# Designing a Minibinder against the DjlA N-terminal Domain

The target is the N-terminal domain of DjlA, a co-chaperone from Pseudomonadota that works with the chaperone DnaK. The binder is an 85-residue minibinder.

Target sequence: MLTKLQKFFNQYLNESSQDKKPLEHRLQMATAALMVEMLHVDEQVTSEENEKLRQILKKRFTLSTTEIQALIDLAHTEKREATDYYQFTTLLNAHYTQQQKVQLVEDLWQLAYADHQLDKYEEHLLRRLADLLHVPHKDFIQTKHKVLKT

Starting binder sequence: QLEELIKMLENFSPDAGEILKTKYEEIEEYAEKLKKAKGDSEEAREIAEFLLDLIKSFFFSIDFLEEIYGQFFEKIKKAIKEALQ

Structure prediction before any mutation:
Amino acid sequence: MLTKLQKFFNQYLNESSQDKKPLEHRLQMATAALMVEMLHVDEQVTSEENEKLRQILKKRFTLSTTEIQALIDLAHTEKREATDYYQFTTLLNAHYTQQQKVQLVEDLWQLAYADHQLDKYEEHLLRRLADLLHVPHKDFIQTKHKVLKT
Amino acid sequence: QLEELIKMLENFSPDAGEILKTKYEEIEEYAEKLKKAKGDSEEAREIAEFLLDLIKSFFFSIDFLEEIYGQFFEKIKKAIKEALQ
């Protein structure tokens, strides 16, 4: 039985799809999925948070309304583990430079710290995602400090 | 030894090997910096604090890899912990 995250991967990111998207678009969707996880680690999501998430996704990515809604629906699903994102990070590792992966980790810190508080669960998840992205510990800490300084 | 265990892990799963190899190389780098730093200097203290945090992160990564690869790594996990003592 496939999880909602696995179904999302199969629908939007899998190369075997009959209407597969270009690589660049699939990288955007994979990145957006990781960012969504950092914004909605707890199970409570307000309509204000949904609109904020929609605006962030529209600003950062060139995505259709259907794709943005799929990402918002993913944000409302049950709690997930970093291992659930392994296929996503595998796709990103195959195509992103080290600098792009470090920038992604910085962006994830920004989202986790958006309310000026770090949830232990969000930090734990981000440490595991950074491992999966092969980001060195010094860059993980440096990006954290850069974001917290604000 | 620890380098040999990391190489075995790389042969089994390149992603798993890369995670530990990256942090092992960082540990070696900061251990060498600490060795060269003046004993009671502020620089030496900062290096030591980061090295301790880095070692904690290394063990966190080992626990994470155990979740991914299960009991398969139990023997390897024990050997890595002993080598870092």

The site on the target is mostly helical. One part runs from E81 through A82, T83, Y86 and Q87 to T90. The other runs from H124 through R127, R128, D131 and L132, passes the loop residues H134 and P136, and ends at H137, K138 and I141. It therefore mixes acidic, basic, aromatic and small nonpolar groups.

Two binder helices cover this surface. In helix 1, D15 hydrogen-bonds to target Y86, K23 forms a salt bridge with target D131, and E26 hydrogen-bonds to the backbone of target H137 and K138. In helix 2, F50, F60 and F64 supply aromatic packing, and E67 pairs with target R128.

All structures and outcomes here are computed, not measured: each effect comes from comparing a model's interface scores for the predicted complexes. Every design is compared with the baseline, the best design so far, which at first is the starting binder.

## 1. E29->W and S61->K

E29, in helix 1, has no steady contact with the target. S61, in helix 2, hydrogen-bonds to target D131. The double mutant is predicted to bind far more weakly, and the baseline stands. The model no longer places the binder with confidence, so no new contacts can be read. A lysine near D131 might be expected to help, so charge alone does not explain the loss.

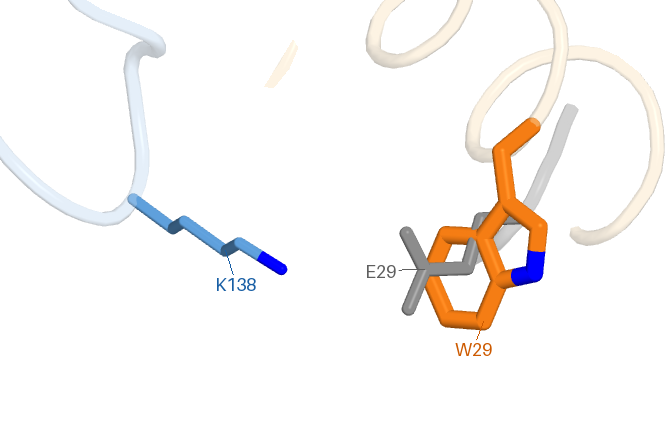
E29->W, with the variant laid onto the baseline pose near target K138; the old side chain is gray, the new one orange and the target blue. In every panel, a dashed line is a polar contact in that particular model; the description keeps to bonds found in a majority of the models.

## 2. E26->L and E67->R

E26 packs against target P136 and H137 and hydrogen-bonds to the backbone of H137 and K138. E67 forms a salt bridge with target R128 but also sits near the like-charged E81. Computed binding goes down sharply, and the baseline is kept. The binding pose becomes uncertain. A likely reason is that L26 cannot make the side-chain hydrogen bonds, while R67 brings positive charge towards R128.

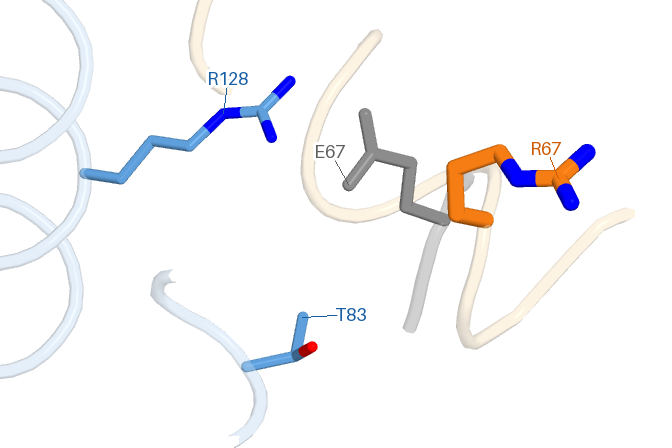
E67->R, with the variant laid onto the baseline pose, beside target T83 and R128.

## 3. E18->S and S61->A

E18 packs on target H134 in helix 1, and S61 again starts with its hydrogen bond to D131. The calculation strongly favors this pair, and S18 and A61 carry forward in a new baseline. Both new residues make only slight contact with their old partners. Elsewhere, M8 now packs on target Q87, and F12 and D15 pack on Y86, while T22 loses P136 and F64 loses D131. The added helix 1 contacts may account for the gain, though the two mutations cannot be separated.

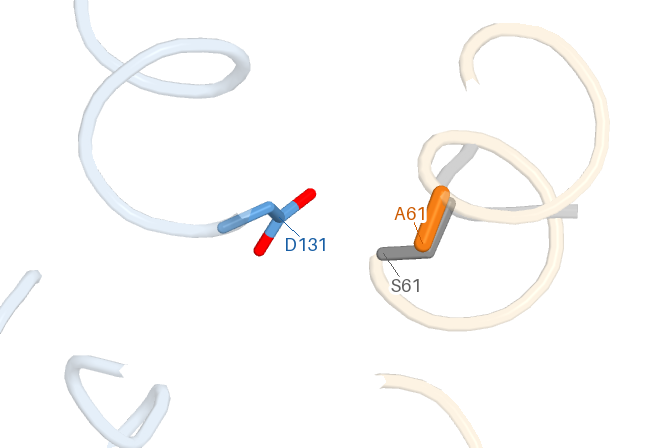
S61->A beside target D131.

## 4. N11->Q and Y69->N

N11 lightly touches target Y86, and Y69 has no steady target contact. The modelled interface deteriorates badly, so the baseline is unchanged. Neither new residue holds a steady contact. M8 and F12 lose their packing on Q87 and Y86, and E67 loses A82, while T22 regains P136 and F64 and I68 pack on T83. The loss fits the weakened helix 1 contacts, but what triggers it is unclear.

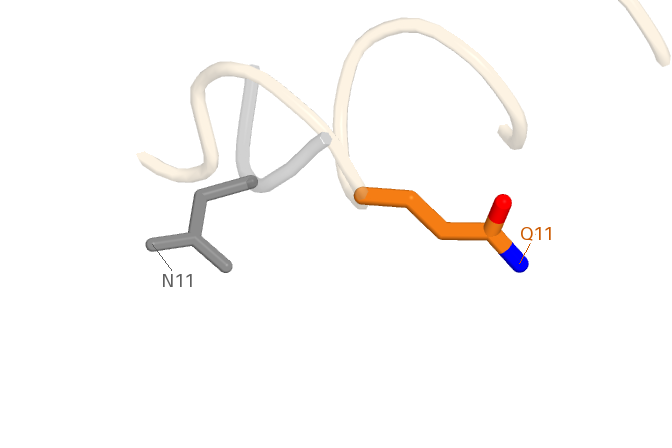
N11->Q, with the old binder laid onto the new pose; no target residue is close enough to be drawn.

## 5. M8->Q and D15->S

M8 packs on target Q87; D15 both packs on and hydrogen-bonds to Y86. Predicted affinity falls a long way, and neither mutation is retained. The model gives no reliable placement for the variant. Q8 replaces a nonpolar side chain with a polar one, and S15 is smaller and uncharged, so weaker packing at this end is a plausible cause.

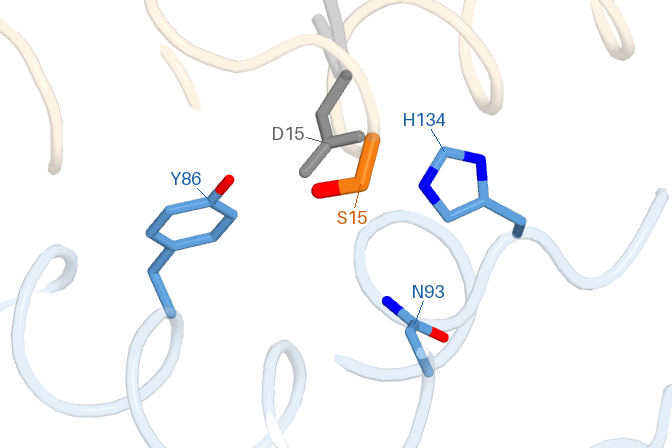
D15->S, with the variant laid onto the baseline pose, near target Y86, N93 and H134.

## 6. D15->H and F50->E

D15 holds the same contacts with Y86, while F50, in helix 2, packs on target H137, K138 and I141. The calculation disfavors the pair heavily, leaving the baseline in place. Again the predicted pose is not dependable. The clearest suspect is E50, which puts a charge where an aromatic ring had packed against nonpolar I141, although H15 may contribute.

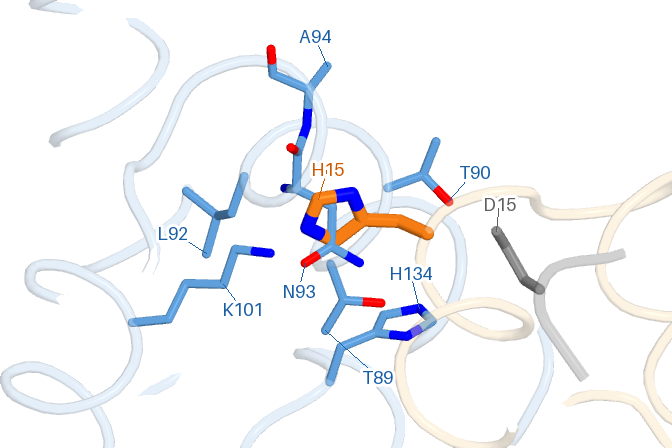
D15->H, with the variant laid onto the baseline pose, near target T89, T90, L92, N93, A94, K101 and H134.

## 7. S57->L and F60->D

S57 packs on and hydrogen-bonds to target H137. F60 packs on H124, R127 and R128. This design is predicted to bind more weakly, a plain loss, so the baseline remains. L57 packs on R127 and H137, but D60 only grazes R128. The whole pose shifts: D15 trades Y86 for hydrogen bonds to T90 and N93 and one from its backbone to H134, and M8 and F12 lose their packing. Acidic D60 might suit the arginines by charge, yet it probably does not replace the lost aromatic surface.

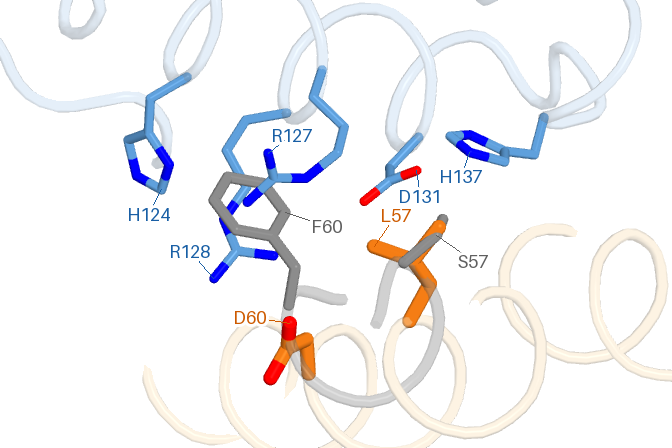
F60->D and S57->L among target H124, R127, R128, D131 and H137.

## 8. K23->Q and E26->N

K23 forms the salt bridge with target D131, and E26 packs on P136 and H137 while bonding to the backbone of H137 and K138. Computed binding drops steeply, and the baseline holds. The modelled complex is too uncertain to show replacement contacts. Both mutations remove a charge, and Q23 cannot form a salt bridge with D131, which probably contributes.

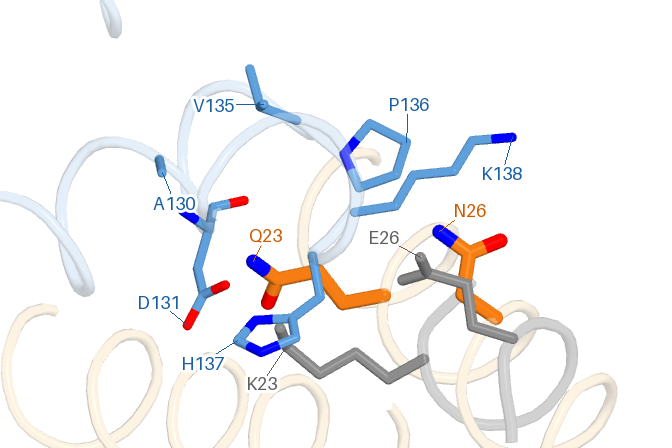
E26->N and K23->Q, with the variant laid onto the baseline pose, near target A130, D131, V135, P136, H137 and K138.

## 9. S57->A and F60->Q

These positions start as before, with S57 on H137 and F60 across H124, R127 and R128. The modelled interface is much worse, and the mutations are dropped. A57 still packs on H137, and Q60 packs on and hydrogen-bonds to R127, but the contacts with H124 and R128 disappear. M8 and F12 also lose their packing, as does D15 on Y86, though D15 gains a hydrogen bond to H134. One polar bond seems a poor exchange for a broad aromatic contact.

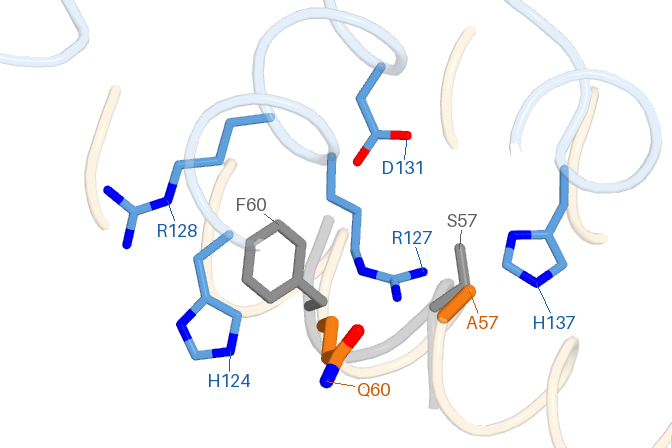
F60->Q and S57->A among target H124, R127, R128, D131 and H137.

## 10. Y30->F and F50->V

Y30, in helix 1, lightly touches target K138. F50 packs on H137, K138 and I141. Predicted affinity falls severely, so the baseline does not change. No trustworthy pose is available. V50 stays nonpolar but is smaller and lacks the ring, which may leave this patch underfilled.

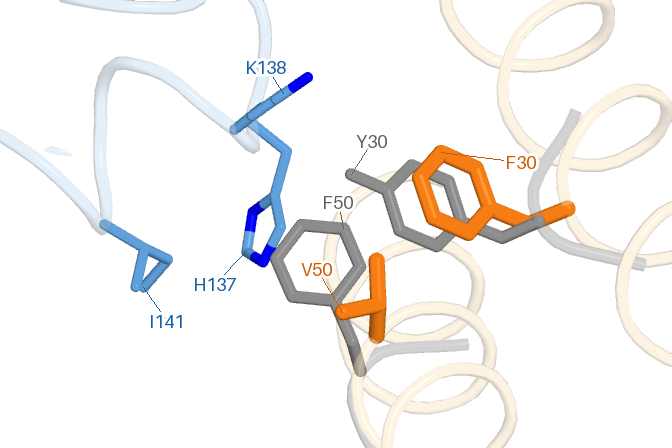
F50->V and Y30->F near target H137, K138 and I141.

## 11. L54->K and E67->D

L54 packs on target H137; E67 packs on A82 and forms the salt bridge with R128. The pair is strongly disfavored by the calculation, and the baseline persists. The new side chains cannot be placed reliably. K54 puts a charge where a nonpolar side chain had packed, while D67 keeps the negative charge on a shorter side chain, so either could weaken the fit.

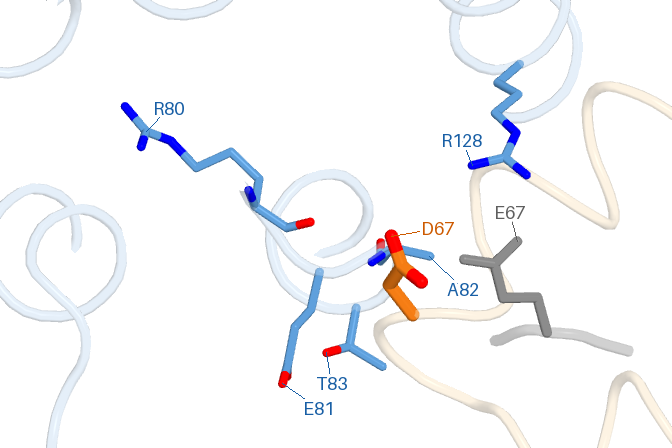
E67->D, with the variant laid onto the baseline pose, near target R80, E81, A82, T83 and R128.

## 12. E26->K and F60->Y

E26 provides the bonds to the H137 and K138 backbone, and F60 the packing on H124, R127 and R128. The design is predicted to bind far more weakly, and both original residues stay. Its placement on the target is unresolved. K26 reverses the charge close to K138, a likely penalty. Y60 keeps the ring and adds a hydroxyl, and its own effect cannot be isolated.

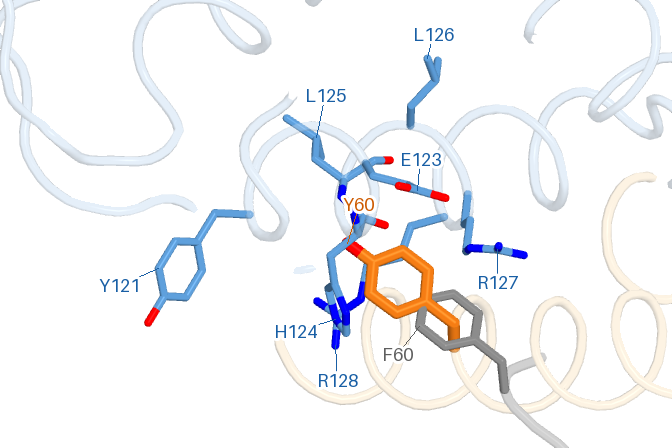
F60->Y, with the variant laid onto the baseline pose, near target Y121, E123, H124, L125, L126, R127 and R128.

## 13. F50->I and D53->T

F50 packs on H137, K138 and I141, and D53 hydrogen-bonds to H137. Computed binding declines greatly, leaving the baseline as it was. The model does not settle on a credible interface. I50 is nonpolar but not aromatic, and T53 lacks the acidic charge; losing either feature could matter.

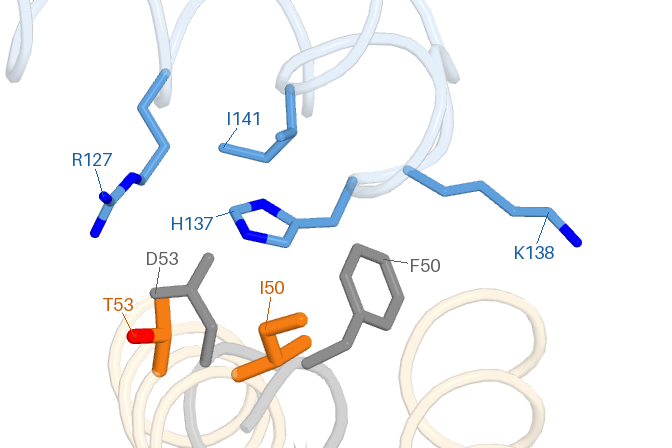
D53->T and F50->I near target R127, H137, K138 and I141.

## 14. Y30->Q and F72->S

Y30 makes its light contact with K138, while F72, towards the end of helix 2, packs on target T83 and Y86. The modelled interface worsens markedly, and neither mutation carries forward. Confidence in the pose is lost. S72 is small and polar, so it probably cannot replace the aromatic packing.

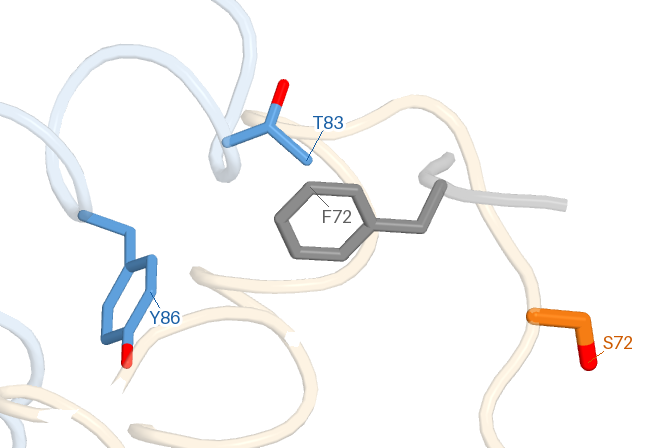
F72->S, with the variant laid onto the baseline pose, beside target T83 and Y86.

## 15. F50->M and Q71->K

F50 has its usual three partners. Q71 packs on target E81 and A82 and hydrogen-bonds to the backbone of A82 and T83. Predicted affinity again falls by a large margin, and the baseline survives. M50 keeps only I141, and K71 has no steady target contact. M8, F12 and D53 lose contacts too, while D15 gains a hydrogen bond to H134. The flexible, non-aromatic M50 appears to cover less of the patch, and the Q71 bonds are also gone.

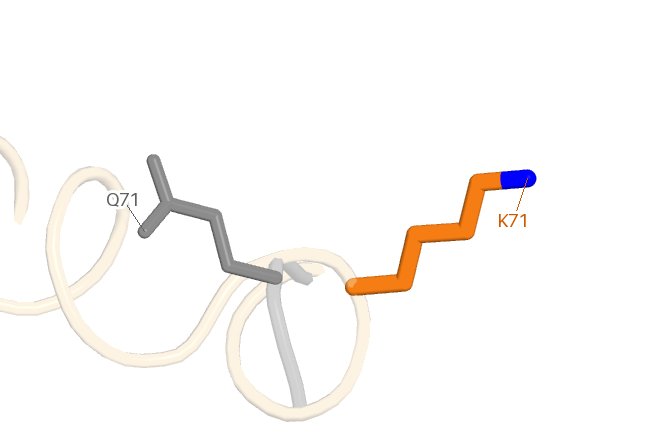
Q71->K, with the old binder laid onto the new pose; no target residue is close enough to be drawn.

## 16. N11->Q and F58->Y

N11 lightly touches Y86, and F58 has no steady target contact. This design is predicted to bind more tightly, a plain gain, and Q11 and Y58 join S18 and A61 in the baseline. Q11 makes slight contact with Y86 and T90; Y58 still has no steady contact. These small changes do not explain the improvement.

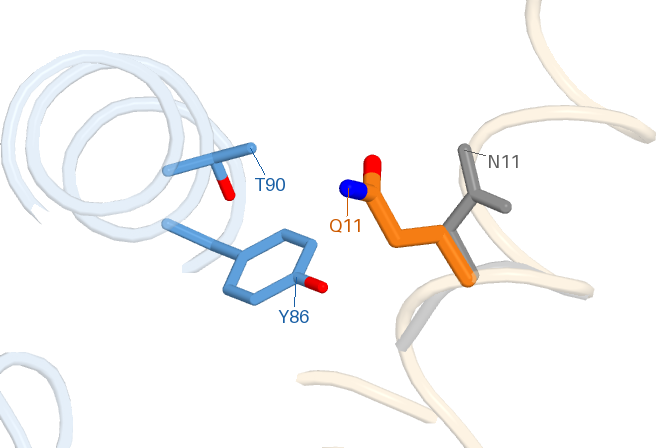
N11->Q near target Y86 and T90.

## The final design

The sixteenth design is the best overall, and its predicted binding is far stronger than that of the starting binder. It differs by E18->S, S61->A, N11->Q and F58->Y.

Final binder sequence: QLEELIKMLEQFSPDAGSILKTKYEEIEEYAEKLKKAKGDSEEAREIAEFLLDLIKSYFFAIDFLEEIYGQFFEKIKKAIKEALQ

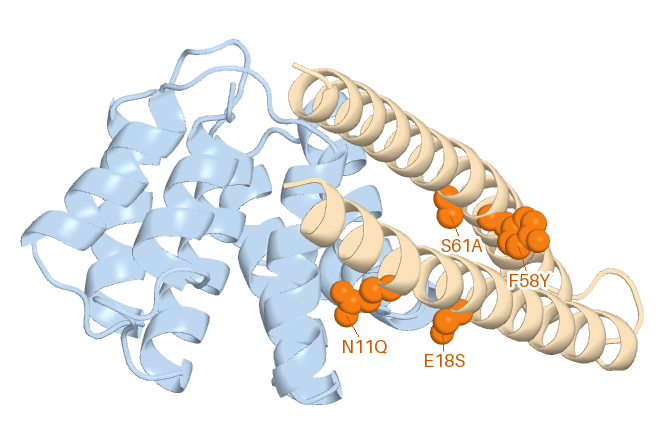
The whole final complex, with the target pale blue, the binder pale orange and the side chains that differ from the start shown as orange spheres.

## What this target wants from a binder

The predictions favor aromatic side chains at three helix 2 positions: F50 over H137, K138 and I141; F60 over H124, R127 and R128; and F72 over T83 and Y86. Every replacement tried there loses, including nonpolar ones at F50 and tyrosine at F60. Because each came with a second mutation, these are strong patterns rather than isolated effects.

Charge should match its surroundings. The predictions favor K23 facing D131, E67 facing R128, and E26 at the H137 and K138 backbone. Changes at these positions all accompany large losses, even the charge-preserving E67->D. D15 at Y86 and D53 near R127 and H137 also look worth keeping, as do the nonpolar M8 and L54 and the hydrogen-bonding Q71, with the same caution about paired mutations.

Small residues are accepted at 18 and 61, where S18 and A61 arrive together with a large gain. Q11 appears in both a loss and a gain, so its partner matters: Y69->N is suspect, and F58->Y may help, but neither is tested alone. The predictions favor preserving the aromatic patches and matched charges, and making further changes at the lightly contacting positions one at a time.